The target is an Asp23/Gls24 family envelope stress response protein from Micrococcales.

Target sequence: MAEGLAPAATRGRTVIDDRVYERTARAATLGASGVVEHRGAGALVGRSLPRVEVRRSDDHVRVRLEVALVWPTPLDAATASVRDAVAGTLARVTGSTVDAVDVTVTHLEPQDRRHR

Starting minibinder sequence: MSELEEKIEEILEAAREAAMQLFKMYLSGSVKLTPKTLKKLIKQLMESVAKMIMEELEEEEEE

Co-folded model of the target and the binder:
């Protein structure tokens, strides 16, 4: 019969699902107040901020974030907001249990002078 | 007369607040910061302060 005809393409979506986790986390990070994009010096692709690393085990997720923040702004509040937004958005979008969201600040950007 | 002083004070106060927030986050562990990263961030902050102050001084001379 046709049991050997299972389409190979319909069941191998795990790689795409990983990218959804990373894109979701990145979007949530960028949506938080005080977070800015920052491109590091040099030609290395993937050194831009925010940098997102997601690790999955079953339906559990751990996230590590490297962010650039603007100053003067409440930096402590901004990092807490990032952590909460990423955890909440991932849980909502993917249904995963978010075990940790670790935030690291690696760049400070001066506030845009147009506010003067 | 006091306008320049007020601008300088605003810059210094903002930098003080940012530095204290970084230090508190480092000590509390609410944000994972290594001593190396903290040093880098403080350097960035001080360089920005110096630039802002020099720009204010240049504006004072032109007026």

All structures and binding effects described here are computed predictions rather than measurements.

## Mutant 1: Q44A/E55Q

Q44A/E55Q scores far below the starting design. In the binder's second helix, Q44 hydrogen-bonds to target H107 and the backbone of L108, while E55 forms a salt bridge with target R113. Alanine cannot make those hydrogen bonds and glutamine lacks the charge, so either loss could matter, although the mutant cannot be placed reliably on the target.

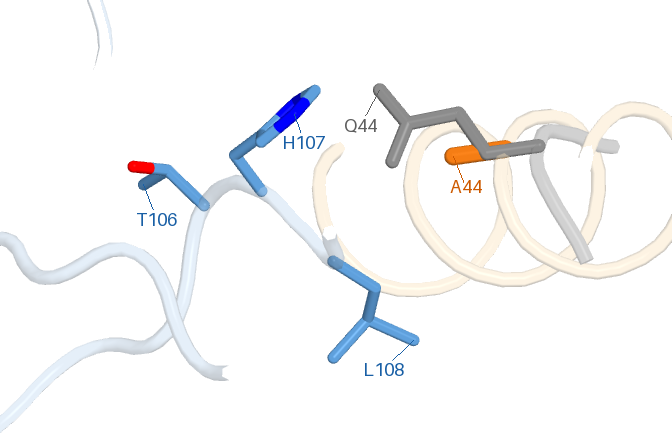
Q44A beside target T106, H107 and L108, with the old side chain gray, the new one orange and target residues blue. Only one of the repeated predictions is pictured each time, with dashes for its possible hydrogen bonds; the text follows the consensus of the predictions, so the two can differ.

## Mutant 2: L45F/S48E

The calculation strongly disfavors L45F/S48E. Both original residues lie in the second helix against target W71, and S48 also meets target P110. Larger side chains may crowd this surface, but the modelled complex is too uncertain to tell.

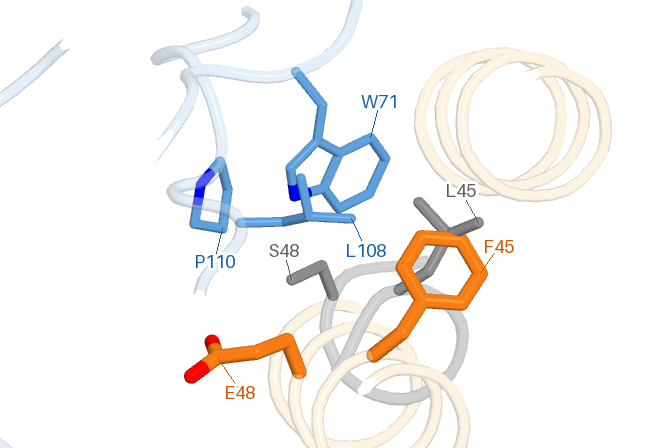
L45F/S48E with target W71, L108 and P110.

## Mutant 3: V31H/L45M

For V31H/L45M, the predicted effect is negative. V31, in the binder's loop, rests against target T79 and T104. Histidine is bulkier and more polar, while methionine puts a more flexible chain beside target W71. No dependable arrangement emerges to distinguish their effects.

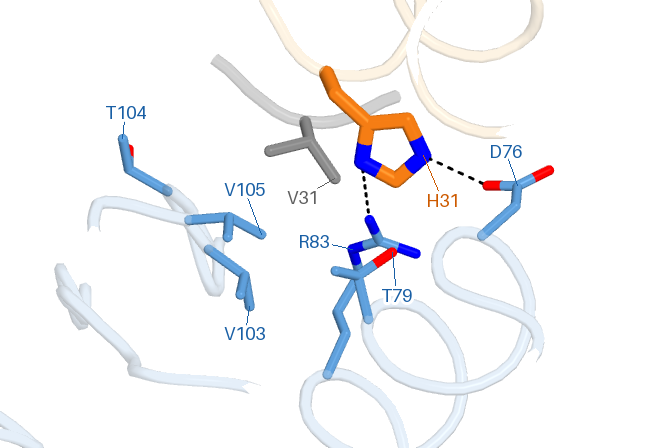
V31H among target D76, T79, R83 and V103 to V105.

## Mutant 4: A14E/E17D

A14E/E17D scores far above the starting design and becomes the working design. In the first helix, A14 touches only target P72, whereas E14 also reaches W71 and forms a salt bridge with R113. Position 17 makes no lasting contact in either form, making E14 the likelier contributor. Elsewhere, binder E10 gains a salt bridge to R113, and binder Q21 and S30 gain hydrogen bonds to the target's T73 backbone and D76, respectively. Binder K32 loses its salt bridge to target D102.

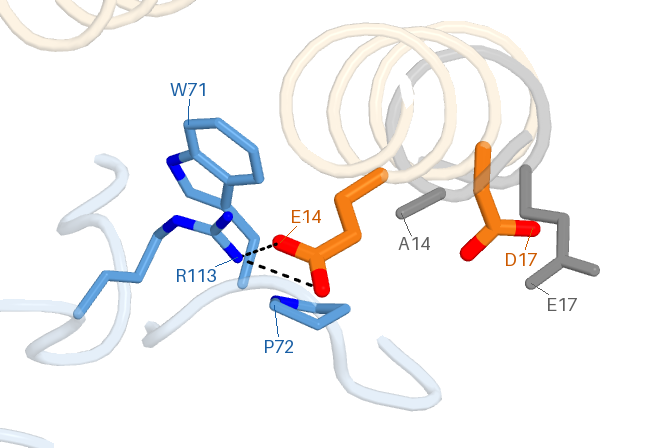
A14E/E17D with target W71, P72 and R113.

## Mutant 5: E3G/K7E/I11V

E3G/K7E/I11V scores level with the working design and is not retained. Within the first helix, position 3 stays clear of the target, E7 gains a salt bridge to target R113, and V11 sits more firmly against it than I11 does. With binder E10 and E14 already engaging this arginine, another acid may add little.

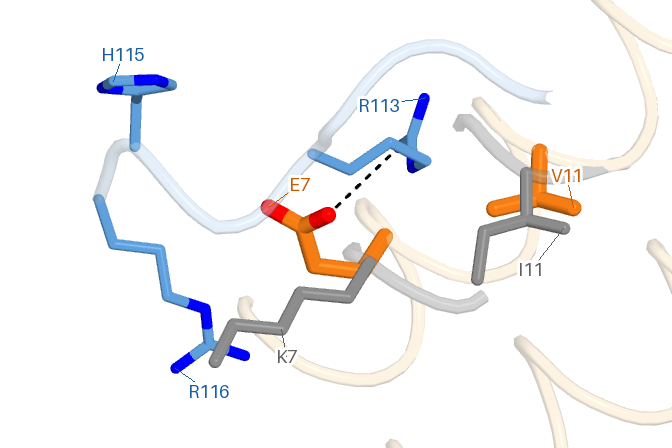
K7E/I11V near target R113, H115 and R116.

## Mutant 6: E14V/V31L

The predicted effect of E14V/V31L is strongly negative. Valine removes the charge that pairs binder E14 with target R113, and leucine enlarges the loop residue beside target T79. Lost attraction and crowding are both plausible, but the binder's placement is unresolved.

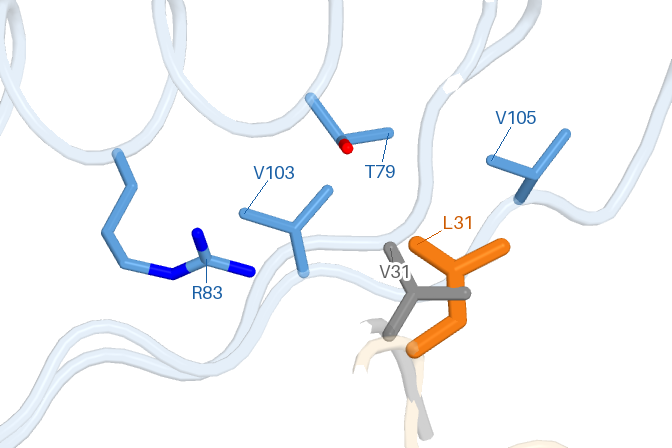
V31L with target T79, R83, V103 and V105.

## Mutant 7: K32L/L33M

The calculation is indifferent to K32L/L33M, and the working design stands. In the loop, K32 only grazes target V103 and T104, whereas L32 hydrogen-bonds to both through its backbone and leans against target D102. M33 loses the faint contact of L33 with target V105. These small changes may offset each other.

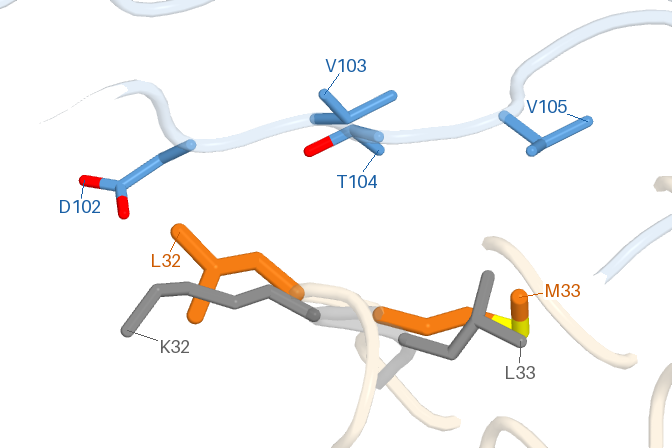
K32L/L33M alongside target D102 to V105.

## Mutant 8: Q44M/M52L

Q44M/M52L is favored by the calculation and becomes the working design. M44 still lies against target H107 but gives up the hydrogen bonds of glutamine. Further along the second helix, L52 keeps target W71 and R113 while losing P110. Leucine's lower flexibility may help, although the contacts themselves do not explain the gain.

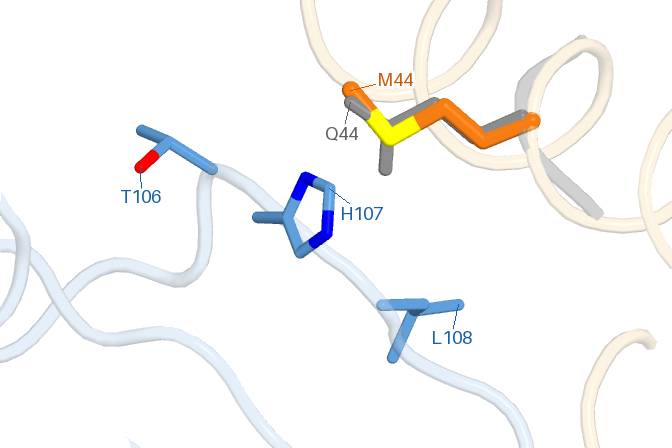
Q44M beside target T106, H107 and L108.

## Mutant 9: Q21N/V31T

Q21N/V31T scores below the working design. Binder Q21 hydrogen-bonds to the backbone of target T73 and L75. The shorter N21 bonds to L75 and D76 instead and loses contact with target P74. T31 only brushes target T79 and V103, and binder S30 and K32 lose their hydrogen bonds to target D76 and T104. A loosened loop may therefore contribute.

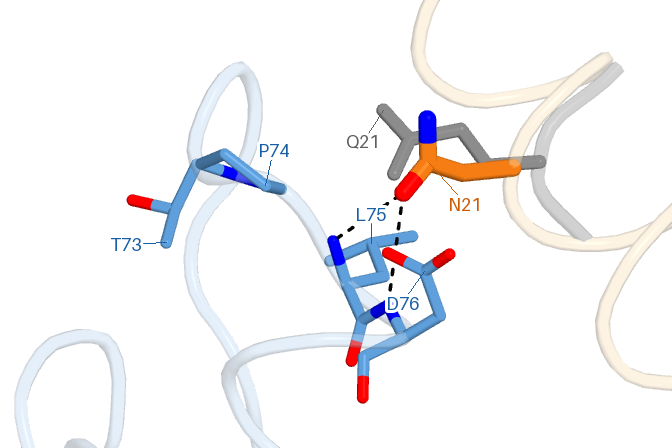
Q21N with target T73 to D76.

## Mutant 10: L22M/L45P

L22M/L45P is heavily disfavored by the calculation, and its binding geometry is uncertain. Binder L22 normally meets target L75 and L108, and L45 meets target W71. Methionine preserves hydrophobicity, but proline lacks a backbone amide hydrogen and may disrupt the second helix.

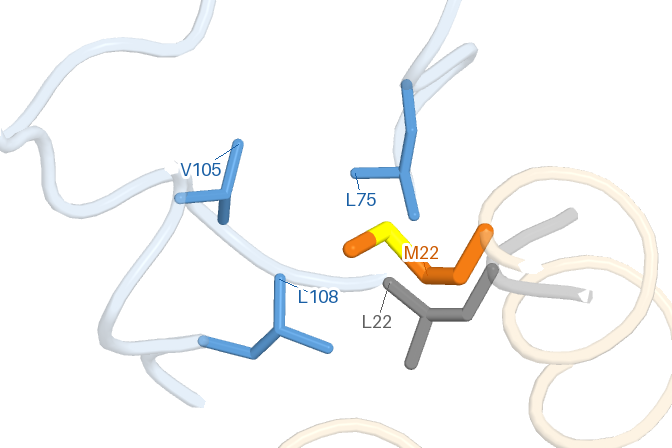
L22M with target L75, V105 and L108.

## Mutant 11: E10D/I11Q

E10D/I11Q scores well below the working design. The shorter D10 loses the salt bridge to target R113, and polar Q11 scarcely meets the arginine that I11 lies against. Binder E14, Q21 and L22 also lose contacts, while L45 and S48 gain some. A weaker hold on R113 may unsettle the first helix.

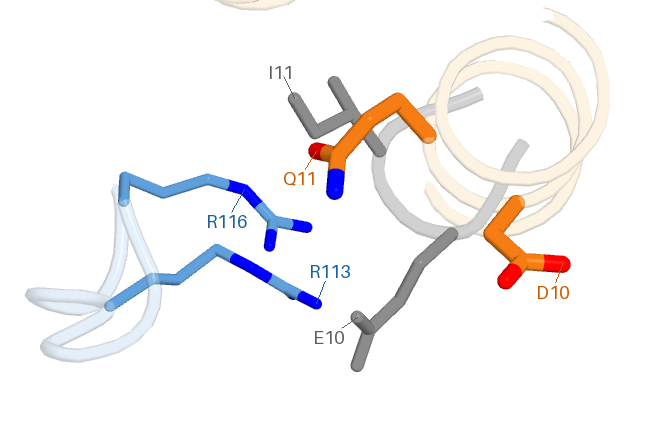
E10D/I11Q near target R113 and R116.

## Mutant 12: A15G/F23E/V31A

A15G/F23E/V31A has a large negative predicted effect. G15 loses alanine's contact with target W71, position 23 remains off the interface, and A31 keeps target T79 while trading T104 for V103. The binder shifts, gaining contacts around target D76 to A80 but losing others at P72, T73 and R113. Glycine and the loss of a large hydrophobic residue may destabilize the first helix.

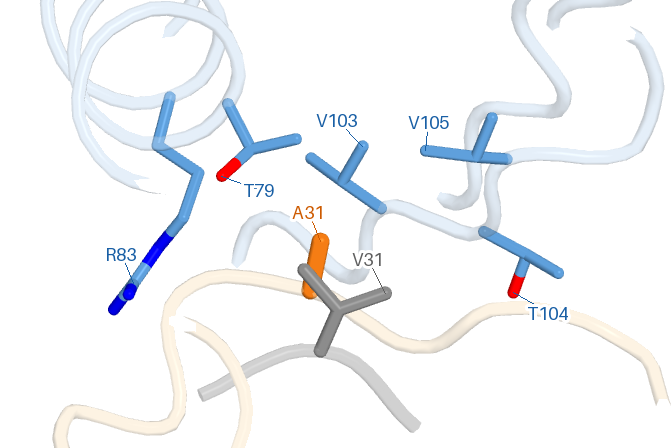
V31A among target T79, R83 and V103 to V105.

## Mutant 13: I11L/E14L

I11L/E14L falls far below the working design in the calculation. Both original residues engage target R113, and E14 also touches target W71 and P72. Leucine reshapes position 11 and cannot supply a salt bridge at 14. Without a trustworthy model of the complex, the lost charge remains only a likely explanation.

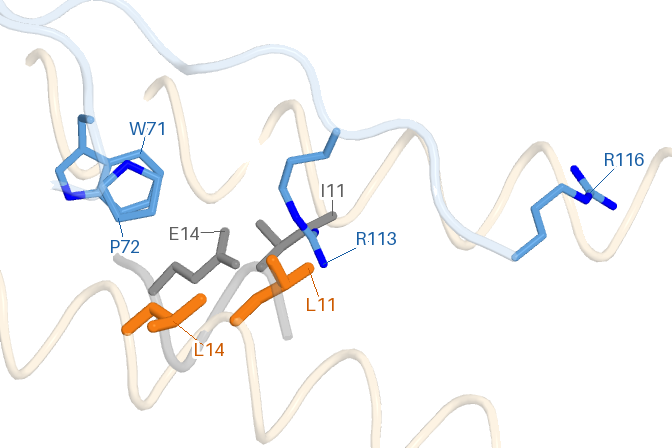
I11L/E14L with target W71, P72, R113 and R116.

## Mutant 14: E14D/K32G/M44R

The calculation disfavors E14D/K32G/M44R. D14 retains target W71 and P72 but loses the salt bridge to R113, suggesting that reach matters as well as charge. G32 loses the backbone hydrogen bond to target T104, and R44 makes only glancing contact with target H107. Any of these losses could contribute.

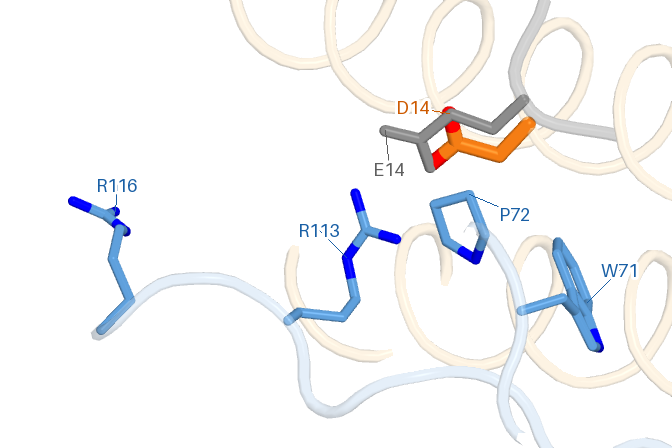
E14D with target W71, P72, R113 and R116.

## Mutant 15: K32S/M44Q

The predicted effect of K32S/M44Q is neutral, so it is not carried forward. S32 keeps the backbone hydrogen bond to target T104 and adds one to V103. The restored Q44 hydrogen-bonds to target H107 and the backbone of T106 and L108. Glutamine and methionine thus appear comparable here, hinting that M52L contributes to the earlier gain.

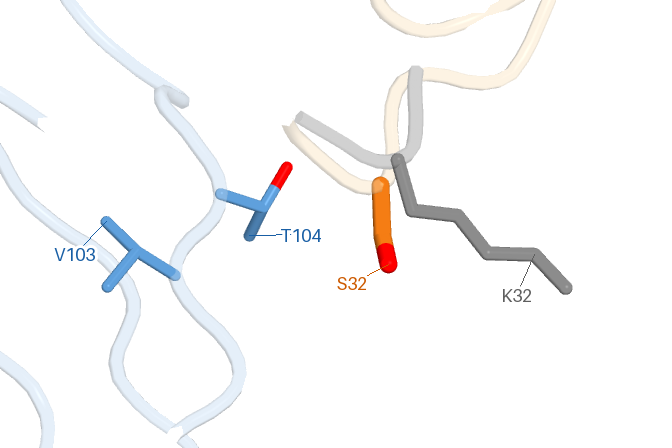
K32S beside target V103 and T104.

## Mutant 16: V31A/K32N/L57I

V31A/K32N/L57I scores above the working design and replaces it. N32 both hydrogen-bonds to and rests against target T104, where K32 offers only a backbone bond. A31 makes lighter contacts than valine, and position 57 stays away from the target. Binder L52 gains target P110, while S30 loses its backbone bond to target R83. A better fit at T104 may explain the gain. V31A also appears in the disfavored mutant 12, so its effect may depend on the accompanying replacements.

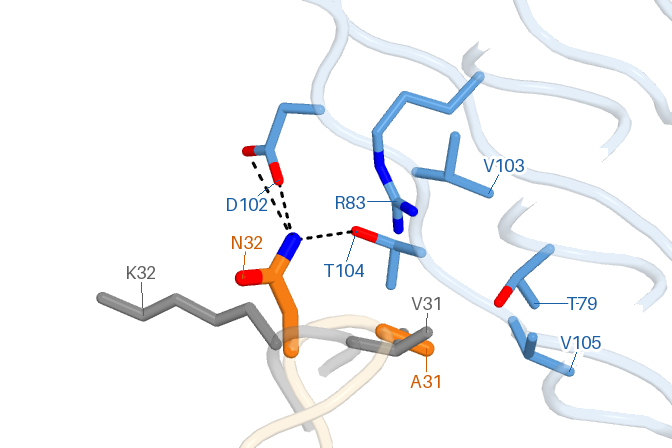
V31A/K32N with target T79, R83 and D102 to V105.

## What the predictions favor

The best design overall carries A14E/E17D/V31A/K32N/Q44M/M52L/L57I and scores far above the starting design, with a confidently predicted interface.

Final sequence: MSELEEKIEEILEEARDAAMQLFKMYLSGSANLTPKTLKKLIKMLMESVAKLIMEEIEEEEEE

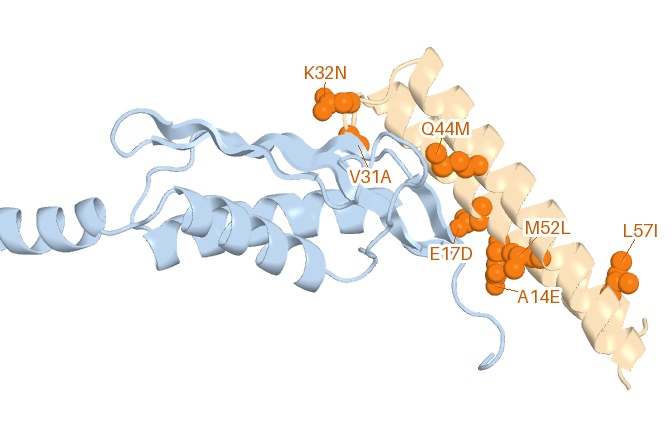
The final complex, with the target pale blue, the binder pale orange and side chains that differ from the start as orange spheres.

The predictions favor enclosing target W71 with both helices, using small alanines at binder positions 15 and 18 and leucines at 45 and 52. Binder L22, M25 and L41 extend this hydrophobic surface over target L75 and V105 to L108. Target R113 is best served by the long acidic side chains of binder E10 and E14, with a branched hydrophobic residue, isoleucine or valine, at 11. In the final model, E14 also pairs with target R116.

Among the binder's polar residues, the calculation favors Q21 against the target's T73 and L75 backbone, S30 at target D76, and N32 at target T104. Position 44 accepts methionine or glutamine against target H107, and position 31 accepts valine or, in a suitable context, alanine.

Because every mutant combines replacements, the warnings are inferences. The predictions argue against shortening the acids at 10 and 14, removing the charge at 14, shortening Q21, enlarging positions 31 or 48, replacing L45, and introducing glycine or proline where the helices meet W71.